The target is the bacterial molybdopterin synthase sulfur carrier subunit.

Target sequence: MITVHIKLFALGRELIGTGELDWNCPEGTTVETLLKQLKNEYPRFAELTSFLTAVNMEYVEPNTALKDGDEVAIIPPVSGG

Starting nanobody (both chains are numbered sequentially): QVQLVESGGGLVQPGGSLRLSCAASGISSGLALSGWYRQAPGKQRELVARSIIGLFRGYADSVKGRFTISRDNDKSTVYLQMNSLKPEDTAVYYCNIVSFRRNEDGAYLSWGQGTQVTVSS

In silico complex, binder last:
């Protein structure tokens, strides 16, 4: 099992109810799999239909494997300023 | 197409300051990440500073307290203020912008050409 640190912004933060969330998952979990797990635990997260993911402040593709202690940011488009 | 022009590099003495600028044009779908990387001779490119949608900022441990990333909302310009410069900071500094794609998931990743920073007596 690994633990990753999820950072949530804007609509994502409001839908989950927090800007930070620690997540336990199996070794070899990908960003894509993490997002599916998050939707299962927080059904309203599915309302976030467009976003990008960064791991340790770097943009990543969904098939990127996560490591213990990774910071995962879920970045929705922001409206206005 | 997003285009980036970096400036502000140069030669400076230890303890000095420089301000790097990255002028972005062609951004149409919103900006997800903006930031600065550097690459010293013989080393891998490393993240120096990054900003997520202007709300969250992260820095490499080696520059914390000395470097500050910022943005001019009116000009689509990203800055790196570098204070208390050390010889170890010598590198080519690159601006990186990650913006949303209009029609699908994913991003446009854009890199500047690099600007040389040299810290030497």
């Amino acid at each position: 099992m690994i633990t990753v640190h999820i950072k949530l912004f804007a609509l994502g933060r409001e839908l989950i109810g927090t800007g930070e969330l620690d997540w336990n998952c199996p070794e070899g979990t990908t960003v894509e799999t993490l997002l599916k797990q998050l939707k299962n635990e927080y059904p309203r997260f599915a309302e976030l239909t467009s976003f990008l993911t960064a791991v340790n402040m770097e943009y990543v593709e969904p098939n990127t494997a996560l490591k213990d202690g990774d910071e995962v940011a879920i970045i929705p488009p922001v409206s206005g300023g | 197409q997003v285009q980036l022009v970096e400036s502000g590099g140069g030669l400076v003495q230890p303890g000095g300051s420089l301000r790097l600028s990255c002028a972005a044009s062609g951004i149409s779908s919103g900006l997800a990440l903006s930031g600065w990387y550097r690459q010293a001779p013989g080393k891998q490119r490393e993240l120096v500073a990054r900003s997520i949608i202007g709300l969250f900022r992260g820095y490499a441990d080696s520059v914390k307290g000395r470097f500050t990333i910022s943005r001019d909302n009116d000009k689509s310009t990203v800055y790196l203020q570098m204070n208390s410069l050390k010889p170890e900071d010598t590198a080519v500094y690159y601006c990186n912008i990650v913006s949303f794609r209009r029609n699908e998931d994913g991003a446009y990743l854009s890199w500047g050409q690099g600007t040389q920073v040299t810290v030497s007596s």

All structures and binding outcomes here are computed predictions, with no measurements behind them.

## Step 1: I53L

Predicted binding after I53L, in CDR2, is stronger than in the starting design. Leucine keeps isoleucine's contacts with target F9 and V78 and also reaches I75. Branching farther from the backbone probably suits this nonpolar patch. The variant becomes the reference.

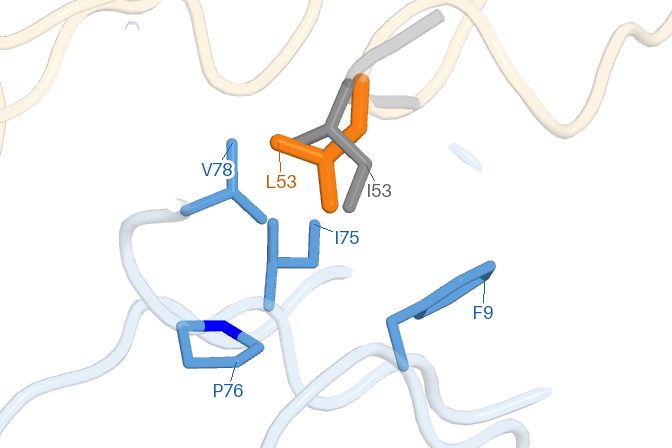
I53L beside target F9, I75, P76 and V78, with the old side chain gray, the new one orange and target residues blue. Only one of the repeated predictions is pictured each time, with dashes for its possible hydrogen bonds; the text follows the consensus of the predictions, so the two can differ.

## Step 2: L33T

The L33T variant is predicted to bind far less tightly than the reference. L33, in CDR1, rests against target I75, whereas the threonine variant has no reliable modelled placement. A shorter, more polar side chain may leave that hydrophobic surface poorly covered. L33 stays.

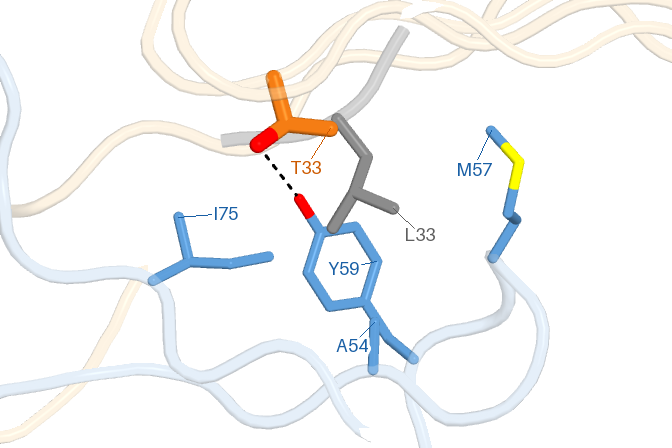
L33T with target A54, M57, Y59 and I75.

## Step 3: G58R

With G58R, predicted affinity improves over the reference. This CDR2 glycine only grazes target M57, while arginine lies along it and forms a salt bridge with target E71. Binder L33 also gains contact with M57. The long side chain plausibly fills unused space, and R58 is carried forward.

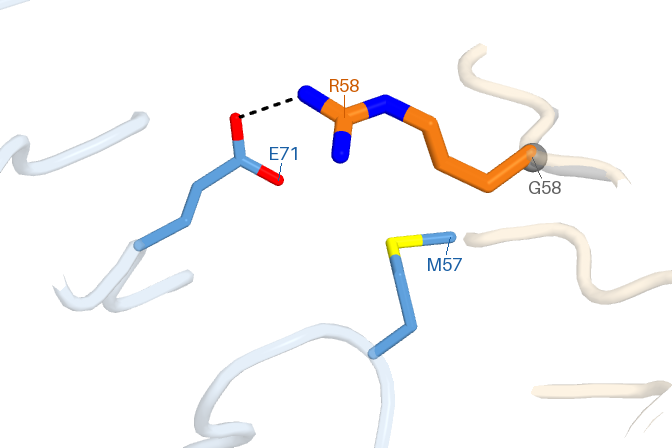
G58R with target M57 and E71.

## Step 4: A32S/F100V

The A32S/F100V variant is a weaker predicted binder than the reference. Serine, like alanine, only skims the target. In CDR3, valine keeps target L52 and P77 but trades I75 and P76 for S50 and F51. Binder L33 shifts from target M57 and I75 to Y59. Losing the broad aromatic ring may be costly, though neither mutation is isolated. Both are dropped.

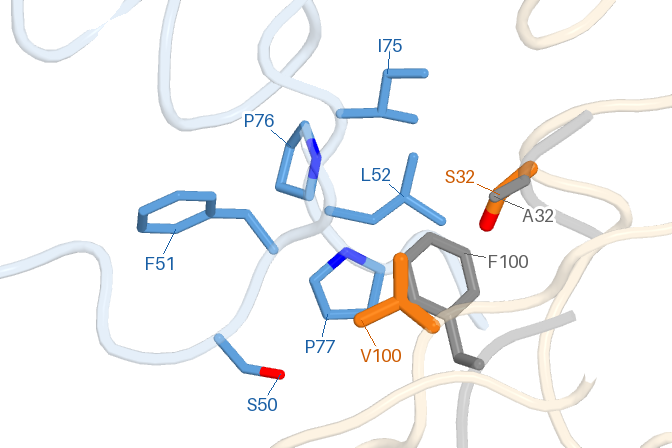
F100V and A32S with target S50, F51, L52, I75, P76 and P77.

## Step 5: A107P

Here A107P lowers predicted binding. Both residues touch target L52 and Y59, but the surroundings rearrange. Despite some new contacts, binder F100 loses target I75, L109 loses Y59, and L33 loses M57. Proline may constrain CDR3 awkwardly in this background, and A107 stays.

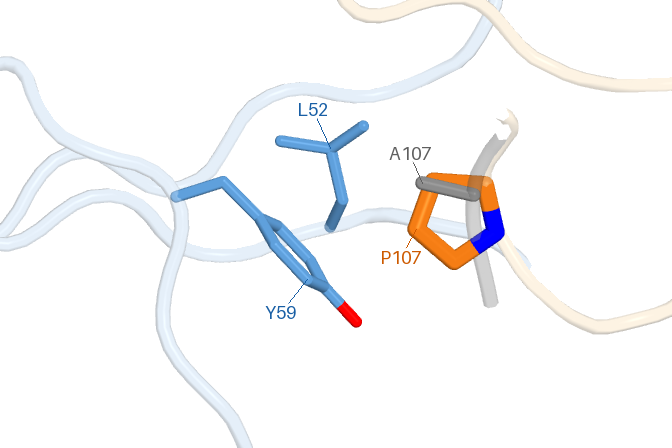
A107P with target L52 and Y59.

## Step 6: A32P/R58K

Predicted binding after A32P/R58K is weaker. Proline presses on target L52, which alanine only brushes, and lysine keeps target M57 but lacks the E71 salt bridge. Binder L33 and F100 both lose target I75. This step cannot separate the two mutations, and neither is kept.

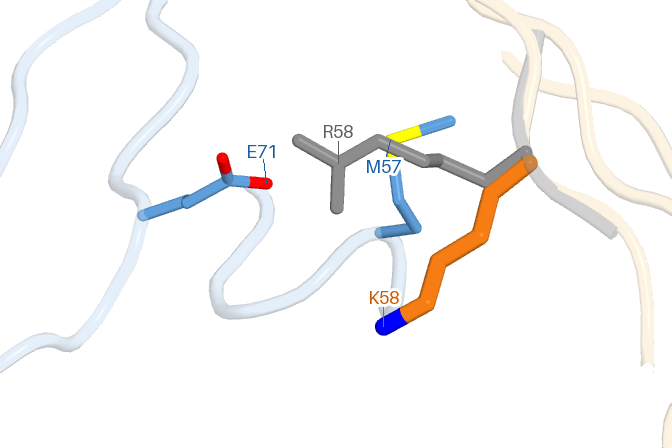
R58K with target M57 and E71.

## Step 7: S29R

The S29R variant is predicted to bind about as tightly as the reference. This CDR1 serine has no stable contact, whereas arginine hydrogen-bonds to target S50 and leans on P77. Ordering a flexible, exposed side chain may cost what those contacts provide. The reference is unchanged.

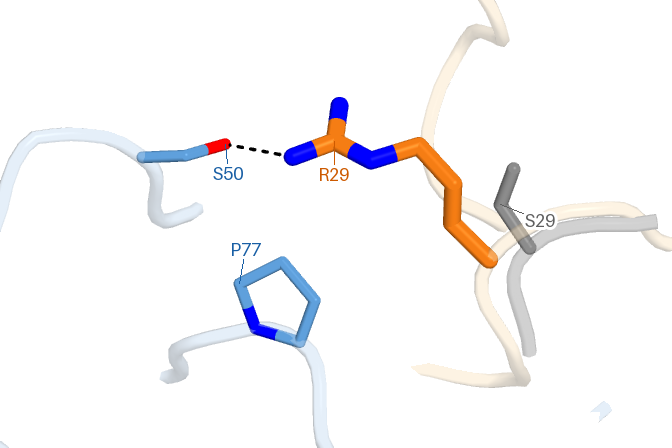
S29R with target S50 and P77.

## Step 8: L33Y

With L33Y, predicted affinity falls far below the reference. Leucine sits among target A54, M57 and I75, and the tyrosine variant cannot be placed on the target with confidence. Alongside threonine, this suggests a site that needs a medium-sized nonpolar residue. L33 is retained.

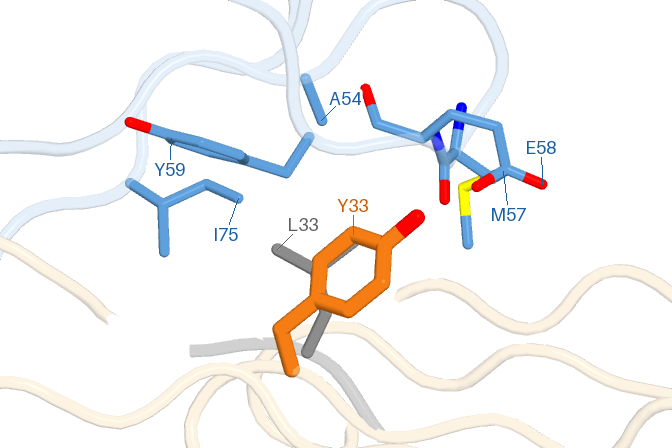
L33Y, laid onto the earlier design's pose, with target A54, M57, E58, Y59 and I75.

## Step 9: R58K

The R58K variant is essentially no different from the reference in predicted binding. Lysine still lies against target M57 but loses the E71 salt bridge. The long aliphatic stem may therefore matter more than the ion pair, and A32P becomes the likelier cause of the loss in step 6. R58 stays.

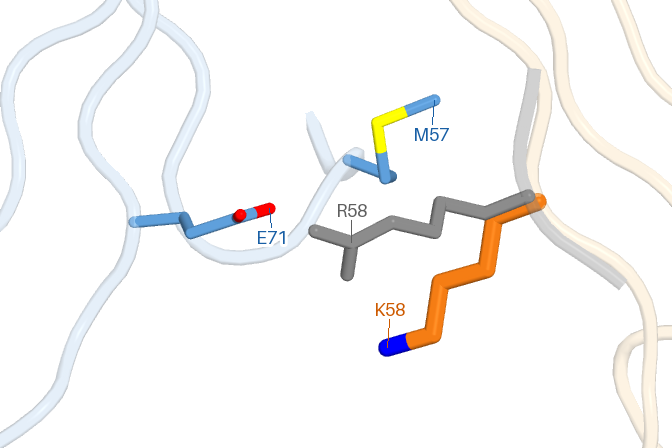
R58K with target M57 and E71.

## Step 10: S29R/S51E

Here S29R/S51E raises predicted binding. R29 adds a hydrogen bond to target S50, while E51 in CDR2 only grazes target M57, as serine does. Binder L55 newly meets target F9. Since S29R alone is neutral, the gain seems to need E51, perhaps through an effect on CDR2's shape, as its own contacts explain little. Both are carried forward.

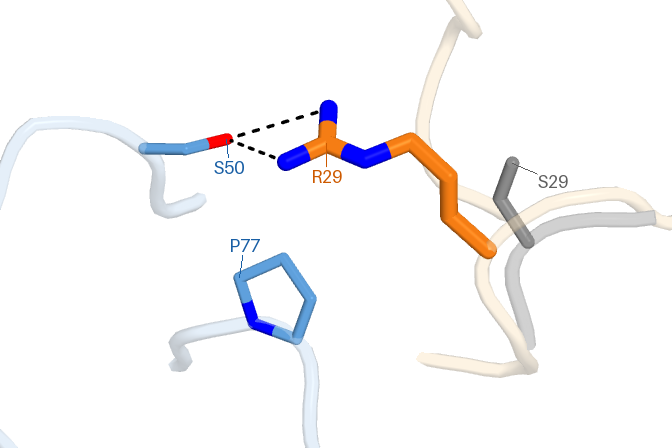
S29R with target S50 and P77.

## Step 11: V98M

Predicted binding after V98M is weaker. Methionine keeps this CDR3 position on target Y59 and adds L52, but binder L33 loses target I75 and binder R50 loses its salt bridge to target E58. The longer side chain may push its neighbors out of place. V98 stays.

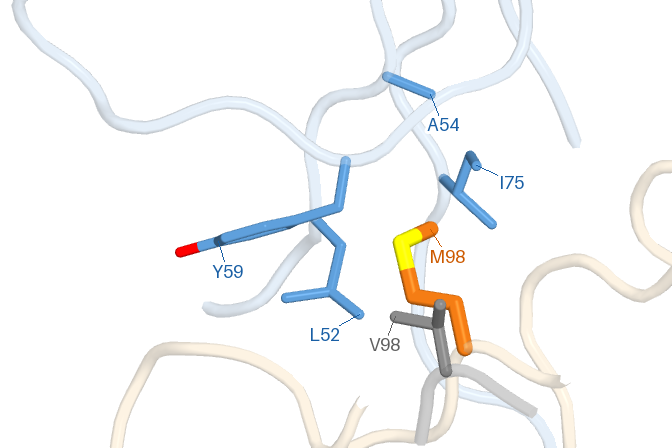
V98M with target L52, A54, Y59 and I75.

## Step 12: L33I/F56L

The L33I/F56L variant is predicted to bind more tightly than the reference. Isoleucine keeps target I75 and exchanges M57 for Y59. In CDR2, leucine holds target F9 and M57 but gives up phenylalanine's contacts with K7 and E71. Compact aliphatic residues may fit these nonpolar surfaces better, though the credit cannot be divided. Both enter the reference.

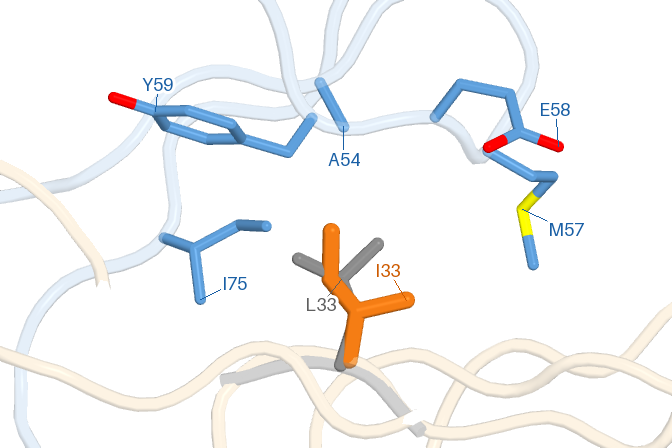
L33I with target A54, M57, E58, Y59 and I75.

## Step 13: A107P

With A107P on this reference, predicted affinity is retained. Proline again matches alanine's contacts with target L52 and Y59, and the only loss is between binder F100 and target F51. The contrast with step 5 suggests that proline's cost depends on the surrounding residues. A107 stays.

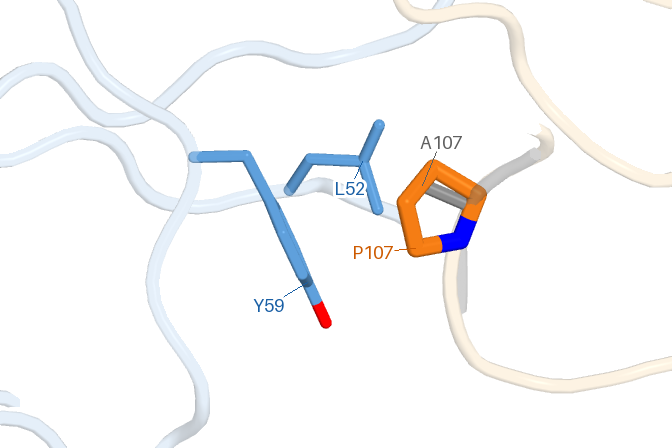
A107P with target L52 and Y59.

## Step 14: I33Y/R58F

The I33Y/R58F variant is a far weaker predicted binder than the reference. Tyrosine contacts target E58 and Y59, hydrogen-bonding to the Y59 backbone, but leaves I75. Phenylalanine makes only glancing contact with target M57, where arginine lies firmly. Step 8 makes tyrosine a suspect, although both mutations may contribute. Neither is kept.

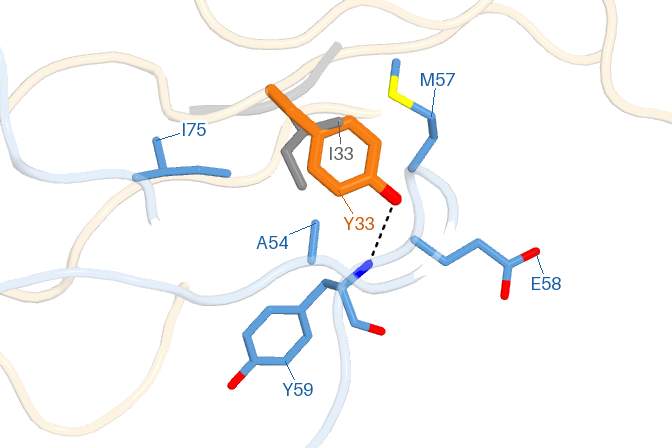
I33Y with target A54, M57, E58, Y59 and I75.

## Step 15: R29M/E51V

Here R29M/E51V sharply lowers predicted binding. Methionine loses arginine's hydrogen bond to target S50 and only brushes P77 and V78. Valine, like glutamate, hardly meets target M57. These small contact changes do not explain the size of the drop, although it fits an indirect role for E51. Both mutations are discarded.

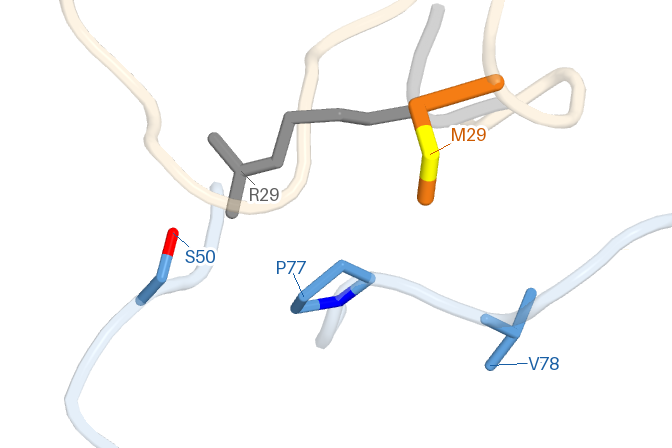
R29M with target S50, P77 and V78.

## Step 16: L53F

Predicted binding after L53F is much weaker. Phenylalanine keeps target F9 and I75 but swaps V78 for P76. Isoleucine, leucine and phenylalanine are all hydrophobic, so shape probably decides here, with the rigid ring fitting poorly. L53 stays.

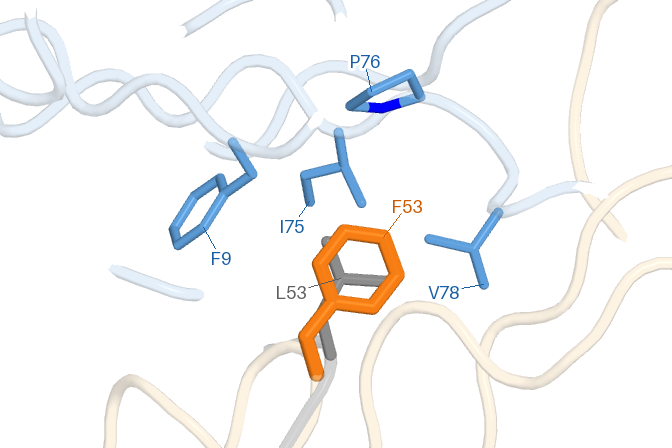
L53F with target F9, I75, P76 and V78.

## Step 17: A32I

The A32I variant is predicted to bind far less tightly than the reference. Isoleucine presses on target L52 and I75, which alanine only skims, and binder F100 loses I75. The extra bulk appears to crowd out a more useful contact. A32 is retained.

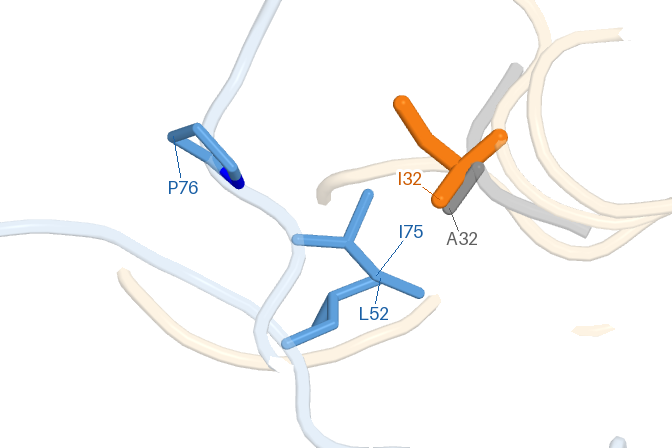
A32I with target L52, I75 and P76.

## Step 18: L56Y

With L56Y, predicted affinity stays about level with the reference. Tyrosine keeps target F9 and M57, adds K7 and E71, and hydrogen-bonds to E71. Meanwhile binder R29 loses target P77 and binder F100 loses target F51, so gains and losses may cancel. L56 stays.

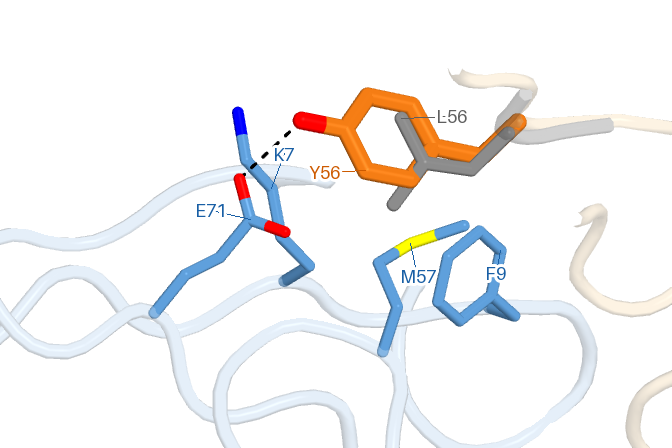
L56Y with target K7, F9, M57 and E71.

## Step 19: R29S/L31I/L55E

The R29S/L31I/L55E variant is a stronger predicted binder than the reference. Serine gives up arginine's contacts with target S50 and P77, and neither residue at binder position 31 makes a lasting contact. In CDR2, glutamate keeps leucine's contact with target F9 and adds a salt bridge to R13 on a target helix. That pairing is a plausible source of the gain, but no variant isolates it. All three are carried forward.

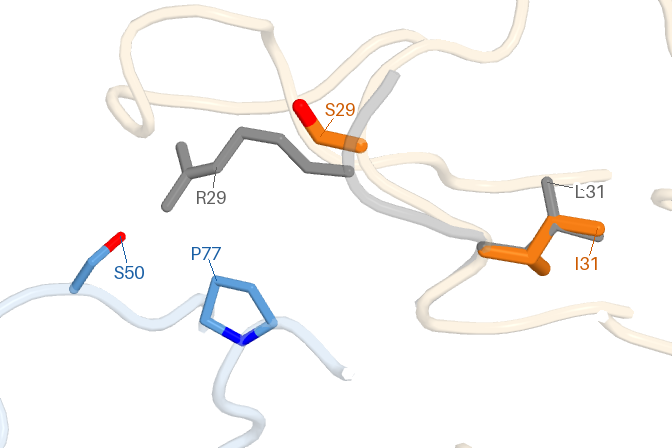
R29S and L31I with target S50 and P77.

## Final design

The best design overall comes from step 19 and carries L31I/L33I/S51E/I53L/L55E/F56L/G58R. Its interface is modelled with confidence, and its predicted binding is far stronger than that of the starting design.

Final sequence: QVQLVESGGGLVQPGGSLRLSCAASGISSGIAISGWYRQAPGKQRELVAREILGELRRYADSVKGRFTISRDNDKSTVYLQMNSLKPEDTAVYYCNIVSFRRNEDGAYLSWGQGTQVTVSS

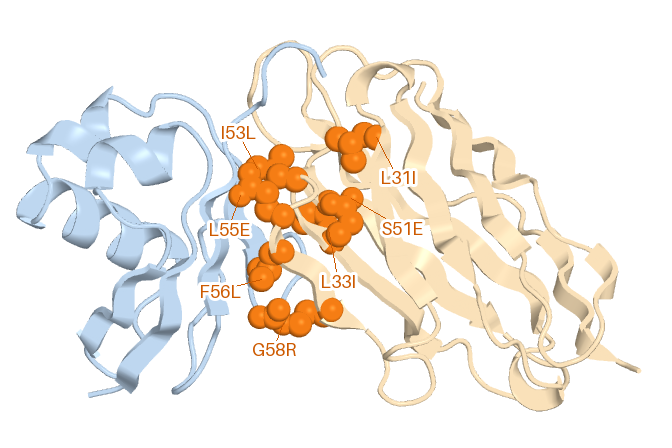
The final complex, with the target pale blue, the binder pale orange and side chains that differ from the start as orange spheres.

## What the target wants

The predictions favor well-fitted nonpolar side chains across target F9, M57, I75 and V78. Binder I52, L53 and L56 cover this patch, with leucine preferred at 53 and tyrosine tolerated at 56. Binder position 33 suits isoleucine or leucine against target I75. In CDR3, binder F100 spans target L52, I75, P76 and P77, while V98, A107 and L109 meet target Y59.

Around that core, the favored design pairs binder R50 with target E58, binder E55 with target R13, and binder R58 with target E71. Lysine serves about as well at 58, suggesting that a long side chain against target M57 is the main need. Binder E51 appears worth keeping despite little direct contact, while arginine at 29 seems dispensable.

The predictions disfavor threonine or tyrosine at binder position 33, phenylalanine at 53, methionine at 98 and added bulk at 32. Proline at 107 is neutral at best. Extra contacts are no guarantee of better predicted binding, especially when they pull binder residue 33 or 100 away from target I75.